# Swapping side chains on a minibinder against a bacterial DUF4258 protein

The target was a bacterial DUF4258 domain-containing protein, or possibly one domain of it: MADSNKFLVNYELTEHAKIRIIERKISLNWIQTTLSAPQRVEFDLKDPTLRHAFAVISECDNRVLRVIYNGTTTPNKIVSVYFDRKLRGKL

The starting design was a 69-residue minibinder: MSEEKKKEIEKVMDEFEEPMIYATRKEMKEFLVNKVGYTKEQLEKFEVYYTNGLDEEIFDLLEEVLKNQ

Here is the predicted structure of the unmutated complex.
């Protein structure tokens, strides 16, 4: 009964996020992992429409990827991506 | 270095995380020049680190600059 499509998350990217992915050399696979199997999810402290999803990315020396997205839209829209230096080794 | 200085450095480093997440590259540079006082050489280092995804180096440089004030 396994359906591989059930593990894929649909999302859109803002223009800012597209630029950041290229500039920061972030793989779309890392984003998919973070959204489909986050190790932590938080609301943004200032904007309640935004959520932050976190995952350790083993391919990138165990850095913690943070994906910031608008959770009020369908599909969810990624606003930014960021490697969180403070959570490395502590997630 | 005093505890007051350490706390001020951490505050500025925390404040810079928001531009790193949400701001344009130009706005990040404006913060670094106007709030912190980066020289042209320090901005060039930032640009190299930024385009190569070297976030730890970005914040190490920021901390170094703040400590030297």
């Amino acid at each position: 009964m396994a359906d591989s499509n059930k593990f894929l998350v649909n999302y859109e990217l803002t223009e800012h996020a597209k630029i950041r992915i290229i500039e920061r050399k972030i793989s779309l696979n890392w984003i998919q992992t973070t959204l489909s199997a986050p190790q932590r999810v938080e609301f943004d402290l200032k904007d309640p429409t935004l959520r932050h999803a976190f995952a350790v990315i083993s391919e990138c020396d165990n850095r913690v990827l943070r994906v910031i997205y608008n959770g009020t839209t369908t599909p969810n829209k990624i606003v930014s991506v960021y490697f969180d230096r403070k959570l490395r080794g502590k997630l | 270095m005093s505890e007051e200085k350490k706390k001020e450095i951490e505050k500025v480093m925390d404040e810079f995380e928001e531009p790193m997440i949400y701001a344009t590259r130009k706005e990040m540079k404006e913060f670094l020049v106007n709030k912190v006082g980066y020289t042209k050489e320090q901005l060039e280092k930032f640009e190299v680190y930024y385009t190569n995804g070297l976030d730890e180096e970005i914040f190490d440089l920021l901390e170094e600059v703040l400590k030297n004030q």

The target site combined a hydrophobic patch on its strands (Leu50, Ile68, Val79 and Tyr82) with many basic residues, including Arg20, Arg24, Arg63 and Arg85. Binder Met20, Ile21 and Tyr22, at the end of helix 1, covered the patch. Binder Tyr50 lay against target Glu23 and Arg24, while acidic side chains in binder helices 1 and 4 paired with the target's positive charges.

All structures and binding effects described here were computed rather than measured. Each trial was compared with the reference, meaning the best design up to that point.

## Trial 1: M20E/I21W

The short version for M20E/I21W: predicted binding was far worse, and the starting design remained the reference.

Binder Met20 had rested on target Tyr82, and binder Ile21 on target Ile68 and Tyr82, with both also making backbone hydrogen bonds. The variant had no reliable bound position. A charge beside the hydrophobic patch or an oversized indole ring could each have been responsible.

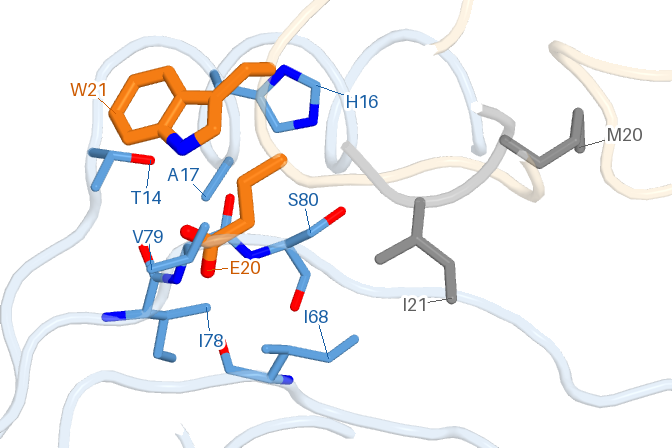
M20E/I21W is laid onto the earlier pose, with old side chains gray, new ones orange and target residues, including His16, Ile68 and Ser80, blue. These views use one predicted model apiece and draw its polar contacts as dashes; the description keeps to bonds found in a majority of the models.

## Trial 2: R25L

Once R25L was in the sequence, predicted affinity was higher, and this variant became the reference.

Arg25, in binder helix 2, had packed against target Glu23 and formed a salt bridge with it. Leucine only grazed that residue, so the contacts did not explain the gain. Exposed salt bridges often contribute little, which may be why this one was dispensable.

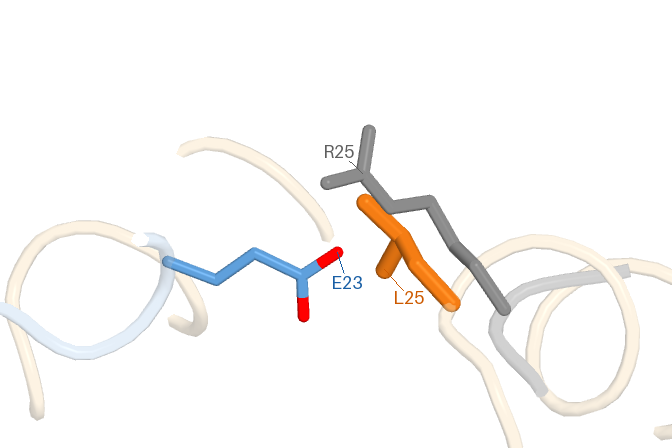
R25L is shown with target Glu23.

## Trial 3: I21D/D55Y

Here was the deal with I21D/D55Y: it was predicted to bind far worse, and was dropped.

Binder Ile21 had covered target Ile68 and Tyr82, while Asp55 in binder helix 4 had paired with target Arg24. No dependable complex emerged. Burying a carboxylate is costly, and tyrosine cannot replace a salt bridge, so either swap could have hurt.

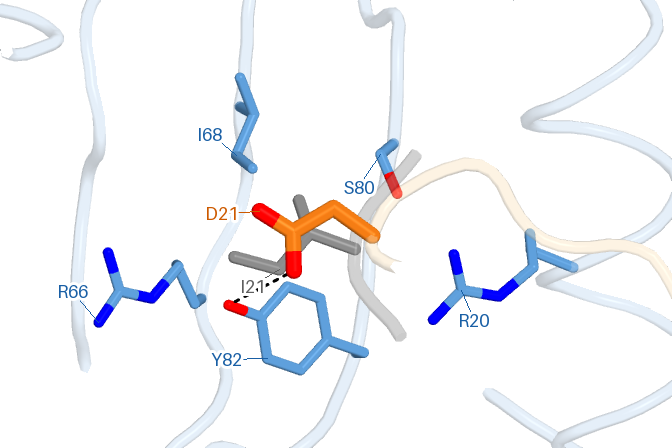
I21D is shown with target Arg20, Arg66, Ile68, Ser80 and Tyr82.

## Trial 4: Y22F

In short, Y22F gave far worse modelled binding, leaving the reference unchanged.

Binder Tyr22 had hydrogen-bonded to target Asp44 and His52. Phenylalanine keeps the ring but lacks the hydroxyl, and the variant could not be placed with confidence. In this sequence, those bonds may have helped position the end of helix 1.

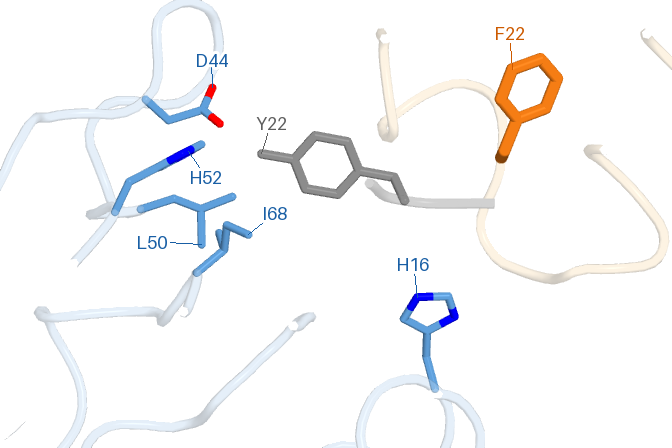
Y22F is laid onto the earlier pose, with target Asp44, Leu50, His52 and Ile68.

## Trial 5: Y22F/E56D

With Y22F/E56D in place, expected affinity was far lower, and the reference held.

Besides removing the hydroxyl, this pair shortened Glu56 in binder helix 4, which had formed a salt bridge with target Arg88. The bound arrangement was again uncertain. Since Y22F alone had already done badly, the effect of the shorter acid could not be read.

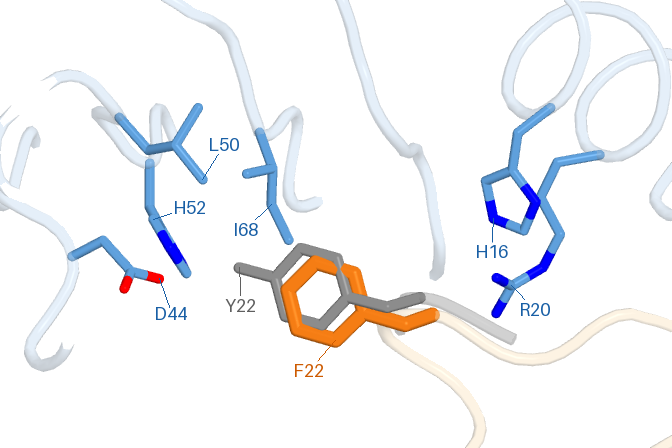
Y22F is shown with target residues including Arg20, Asp44 and His52.

## Trial 6: Y22F/F59M

As for Y22F/F59M, it bound far worse in the prediction and was set aside.

Phe59, in binder helix 4, had leaned on target Arg85. Methionine lacks the flat face that suits packing against arginine, but with no trustworthy pose and Y22F also present, its own cost was unknown.

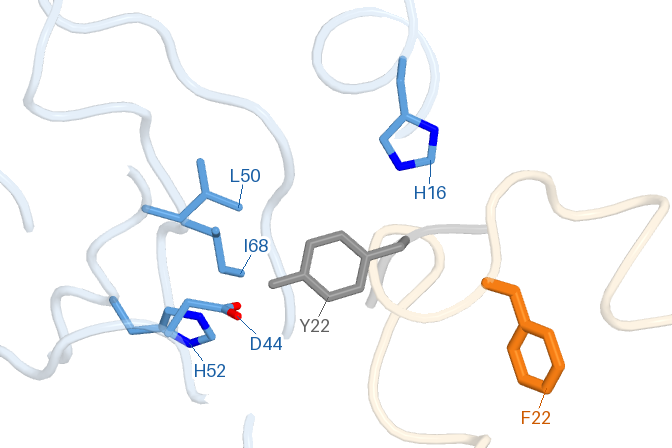
Y22F is overlaid on the earlier pose, with target His16, Asp44, Leu50, His52 and Ile68.

## Trial 7: M28D

The short version for M28D: computed binding was far worse, so methionine stayed.

Met28, in binder helix 2, had only brushed target Arg20, yet the variant had no convincing bound position. So light a contact hardly explained the loss. Aspartate, being charged and a poor helix former, may have disturbed the binder's own fold.

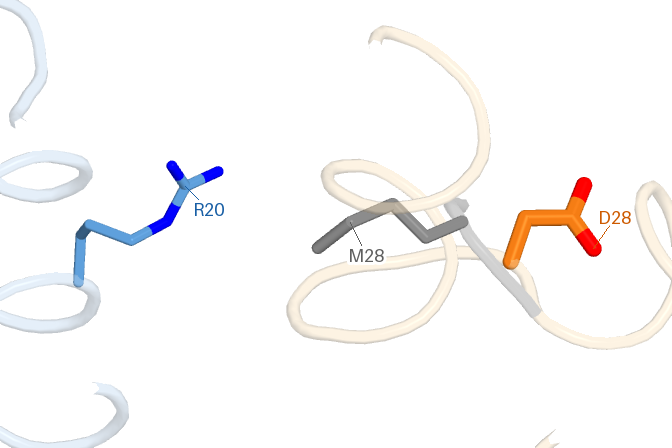
M28D is laid onto the earlier pose beside target Arg20.

## Trial 8: M28D/E56D

Once M28D/E56D was introduced, predicted affinity was far lower, and neither swap was kept.

The model was too uncertain to show what became of binder Met28's light contact with target Arg20 or binder Glu56's salt bridge to target Arg88. M28D alone could account for the result, so E56D again went unjudged.

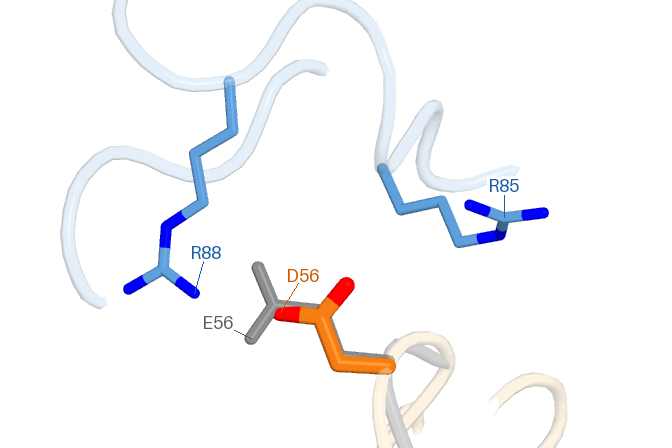
E56D is laid onto the earlier pose, with target Arg85 and Arg88.

## Trial 9: Y50D/G53D

Here was the deal with Y50D/G53D: it was expected to bind far worse, and was discarded.

Tyr50, in binder helix 3, had hydrogen-bonded to target Arg20 and Glu23 and packed against Glu23 and Arg24. The backbone of binder Gly53, in a loop, had bonded to target Arg63. Despite those nearby arginines, the added acids yielded no reliable complex, perhaps because the ring's packing or glycine's flexibility mattered more than charge.

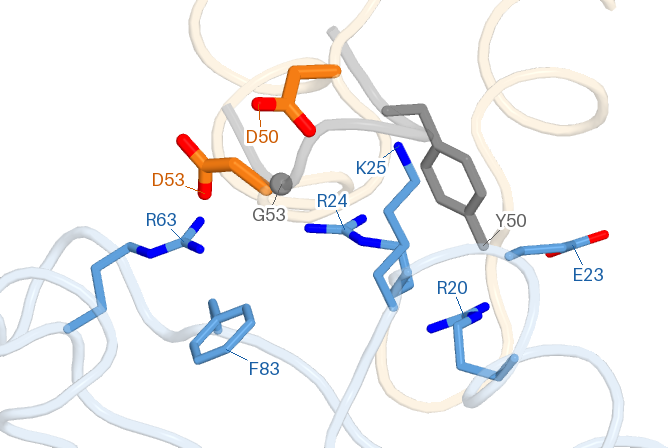
Y50D/G53D is laid onto the earlier pose, with target residues including Arg20, Glu23, Arg24 and Arg63.

## Trial 10: G53A/D60E

In brief, G53A/D60E worsened predicted binding, and the reference stood.

The binder shifted. Its Ala53 backbone bonded to target Arg24 instead of Arg63, and its Glu60, in helix 4, grazed target Arg85 where aspartate had made no lasting contact. Binder Thr24 gained packing on target His16 and Ile19, but binder Glu17 and Met20 lost their hold on target Tyr82. A less flexible loop may have caused the shift, though neither swap was tested alone.

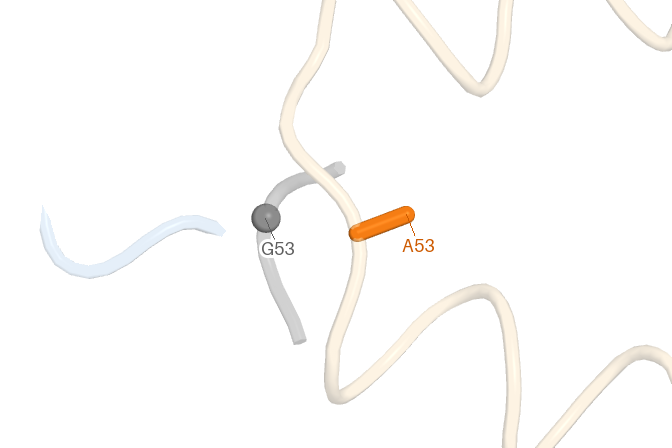
G53A is shown with the old binder laid onto the new pose and no target residue near enough to draw.

## Trial 11: M28G/Y50W

With M28G/Y50W in the sequence, modelled affinity was far lower, and the pair was rejected.

No credible pose remained. Tryptophan may have fitted poorly where binder Tyr50 had met target Arg20, Glu23 and Arg24. Equally, glycine in place of binder Met28 may have loosened helix 2, consistent with the poor showing of M28D.

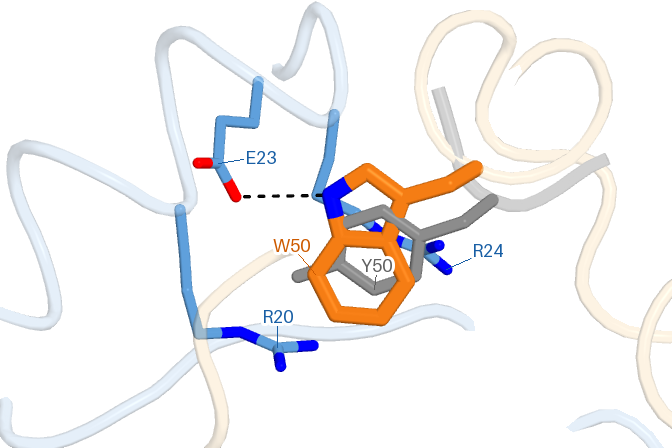
Y50W is shown with target Arg20, Glu23 and Arg24.

## Trial 12: M20L/E56W

The M20L/E56W variant was predicted to bind worse and was not carried forward.

Binder Leu20 kept the backbone bond to target Arg20 but lost methionine's packing on target Tyr82, which also lost its hydrogen bond to binder Glu17. Binder Trp56 traded a salt bridge for packing on target Arg63, Arg85 and Arg88 and a bond to the backbone of target Asp84. These gains apparently did not repay the losses.

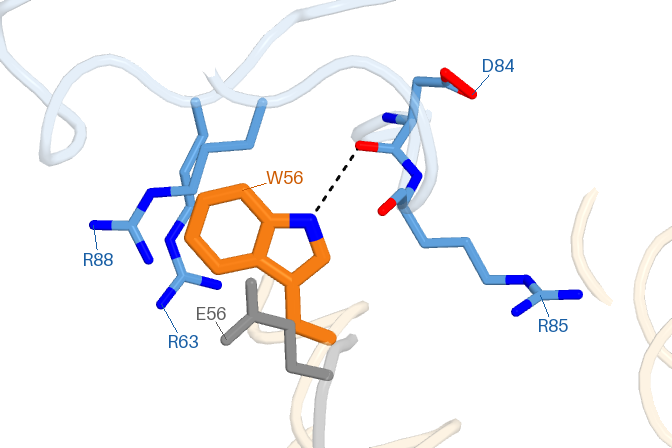
E56W is shown with target Arg63, Asp84, Arg85 and Arg88.

## Trial 13: P19L/Y22F

The short version for P19L/Y22F: predicted binding was far better, and both swaps joined R25L in the reference.

Binder Phe22 gave up the hydrogen bonds to target Asp44 and His52 and settled on target Leu50 and Ile68, suitable partners for a nonpolar ring. Elsewhere, binder Glu17 gained packing on target Tyr82 and binder Asp55 paired with target Arg63, although salt bridges to target Arg85 and Arg88 were lost.

Binder Leu19, like the proline before it, only skimmed target Arg20, yet it was the sole difference from trial 4. Removing proline's backbone constraint may have let helix 1 seat the ring. P19L was never tried alone, so whether it needed Phe22 remained unknown.

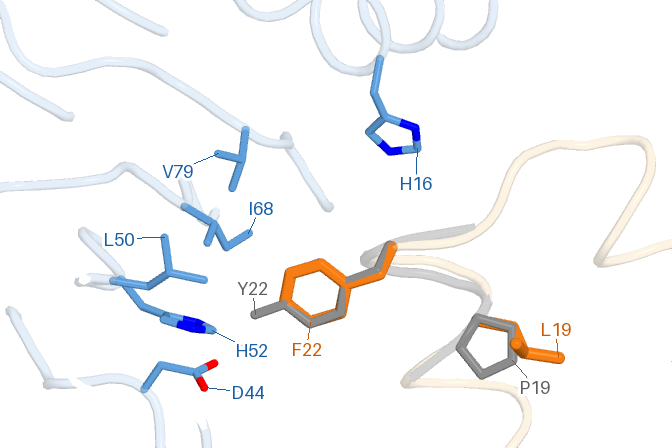
P19L/Y22F is shown with target residues including Asp44, Leu50, His52 and Ile68.

## Trial 14: I21Q

Once I21Q was in the sequence, computed affinity was far lower, so isoleucine stayed.

Binder Gln21 still touched target Ile68 and Tyr82 and even added a hydrogen bond to Tyr82. However, its backbone lost the bonds to target His16 and Arg20, and binder Asp55 parted from target Arg63. This suggested a need for a compact hydrophobic side chain, in line with the earlier tryptophan and aspartate variants.

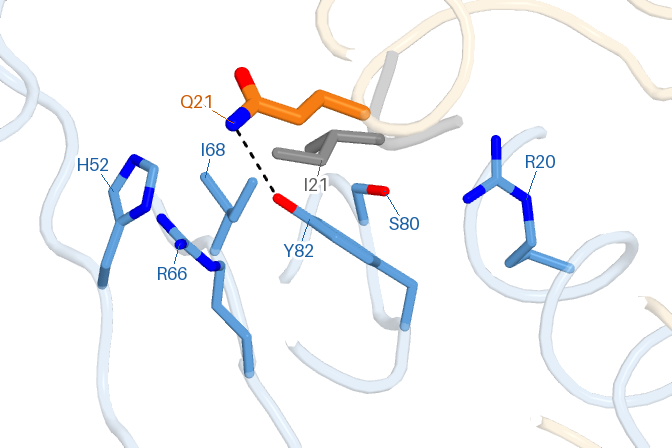
I21Q is shown with target residues including Arg20, Ile68, Ser80 and Tyr82.

## Trial 15: V48E/T51S

Here was the deal with V48E/T51S: it was predicted to bind better, and became the reference.

Both swaps lay in binder helix 3. Thr51 had made only glancing contact with target Glu23 and Lys25, whereas Ser51 formed a backbone hydrogen bond to that lysine. Binder Glu17 also regained a salt bridge with target Arg85. Position 48 had no persistent target contact before or after, though its new negative charge may have suited the basic site. Neither swap could be credited alone.

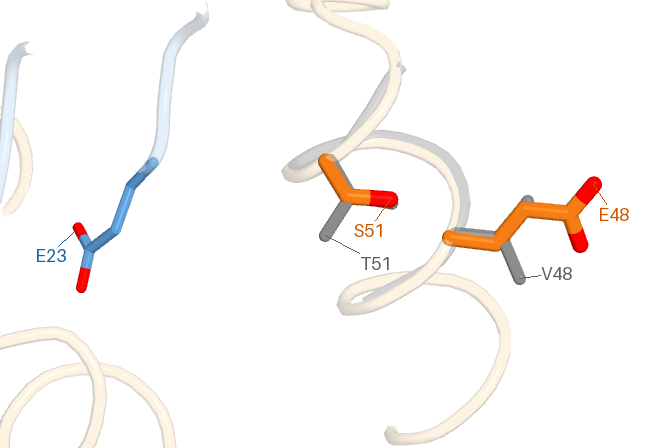
V48E/T51S is shown with target Glu23.

## Trial 16: A23R

In short, A23R gave worse predicted binding, and alanine was retained.

This binder loop position kept its backbone bond to target Arg20. Binder Glu18 gained a salt bridge with target Lys46, but binder Ile21 lost its backbone bond to target Arg20, and binder Asp55 its pairing with target Arg63. A long, positive side chain may have been awkward beside the target's own arginine.

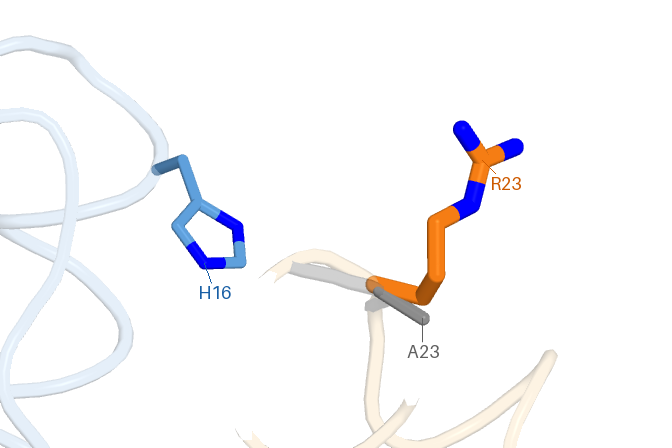
A23R is shown with target His16.

## The resulting design

The best design came from trial 15. It carried P19L/Y22F/R25L/V48E/T51S and was predicted to bind far better than the start, with a confidently modelled interface.

Its sequence was: MSEEKKKEIEKVMDEFEELMIFATLKEMKEFLVNKVGYTKEQLEKFEEYYSNGLDEEIFDLLEEVLKNQ

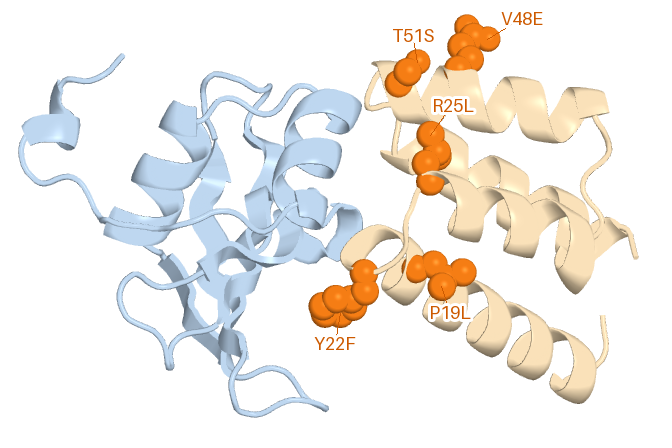
The whole final complex is shown with the target pale blue, the binder pale orange and side chains that differ from the start as orange spheres.

## What this target wants from a binder

The predictions favored a hydrophobic end to binder helix 1: Met20 on target Tyr82, Ile21 on target Ile68 and Tyr82, and Phe22 on target Leu50 and Ile68. Phenylalanine was favored only with leucine replacing proline at binder position 19. Backbone bonds to target His16, Arg20 and Ser80 secured this stretch, and a small residue suited binder position 23.

Further along the binder, the favored design kept Tyr50 for its ring and hydroxyl, a small Ser51 by target Lys25, a flexible Gly53 and an aromatic Phe59 against target Arg85. Binder Asp14, Glu17 and Asp55 supplied acidic partners for target Lys86, Arg85, Arg24 and Arg63.

The predictions argued against a polar residue at binder position 21, arginine at 23 and replacing Met28 with aspartate. On the weaker evidence of paired swaps, they also discouraged glycine at 28, tryptophan at 21 or 56, and replacing Met20, Tyr50 or Gly53.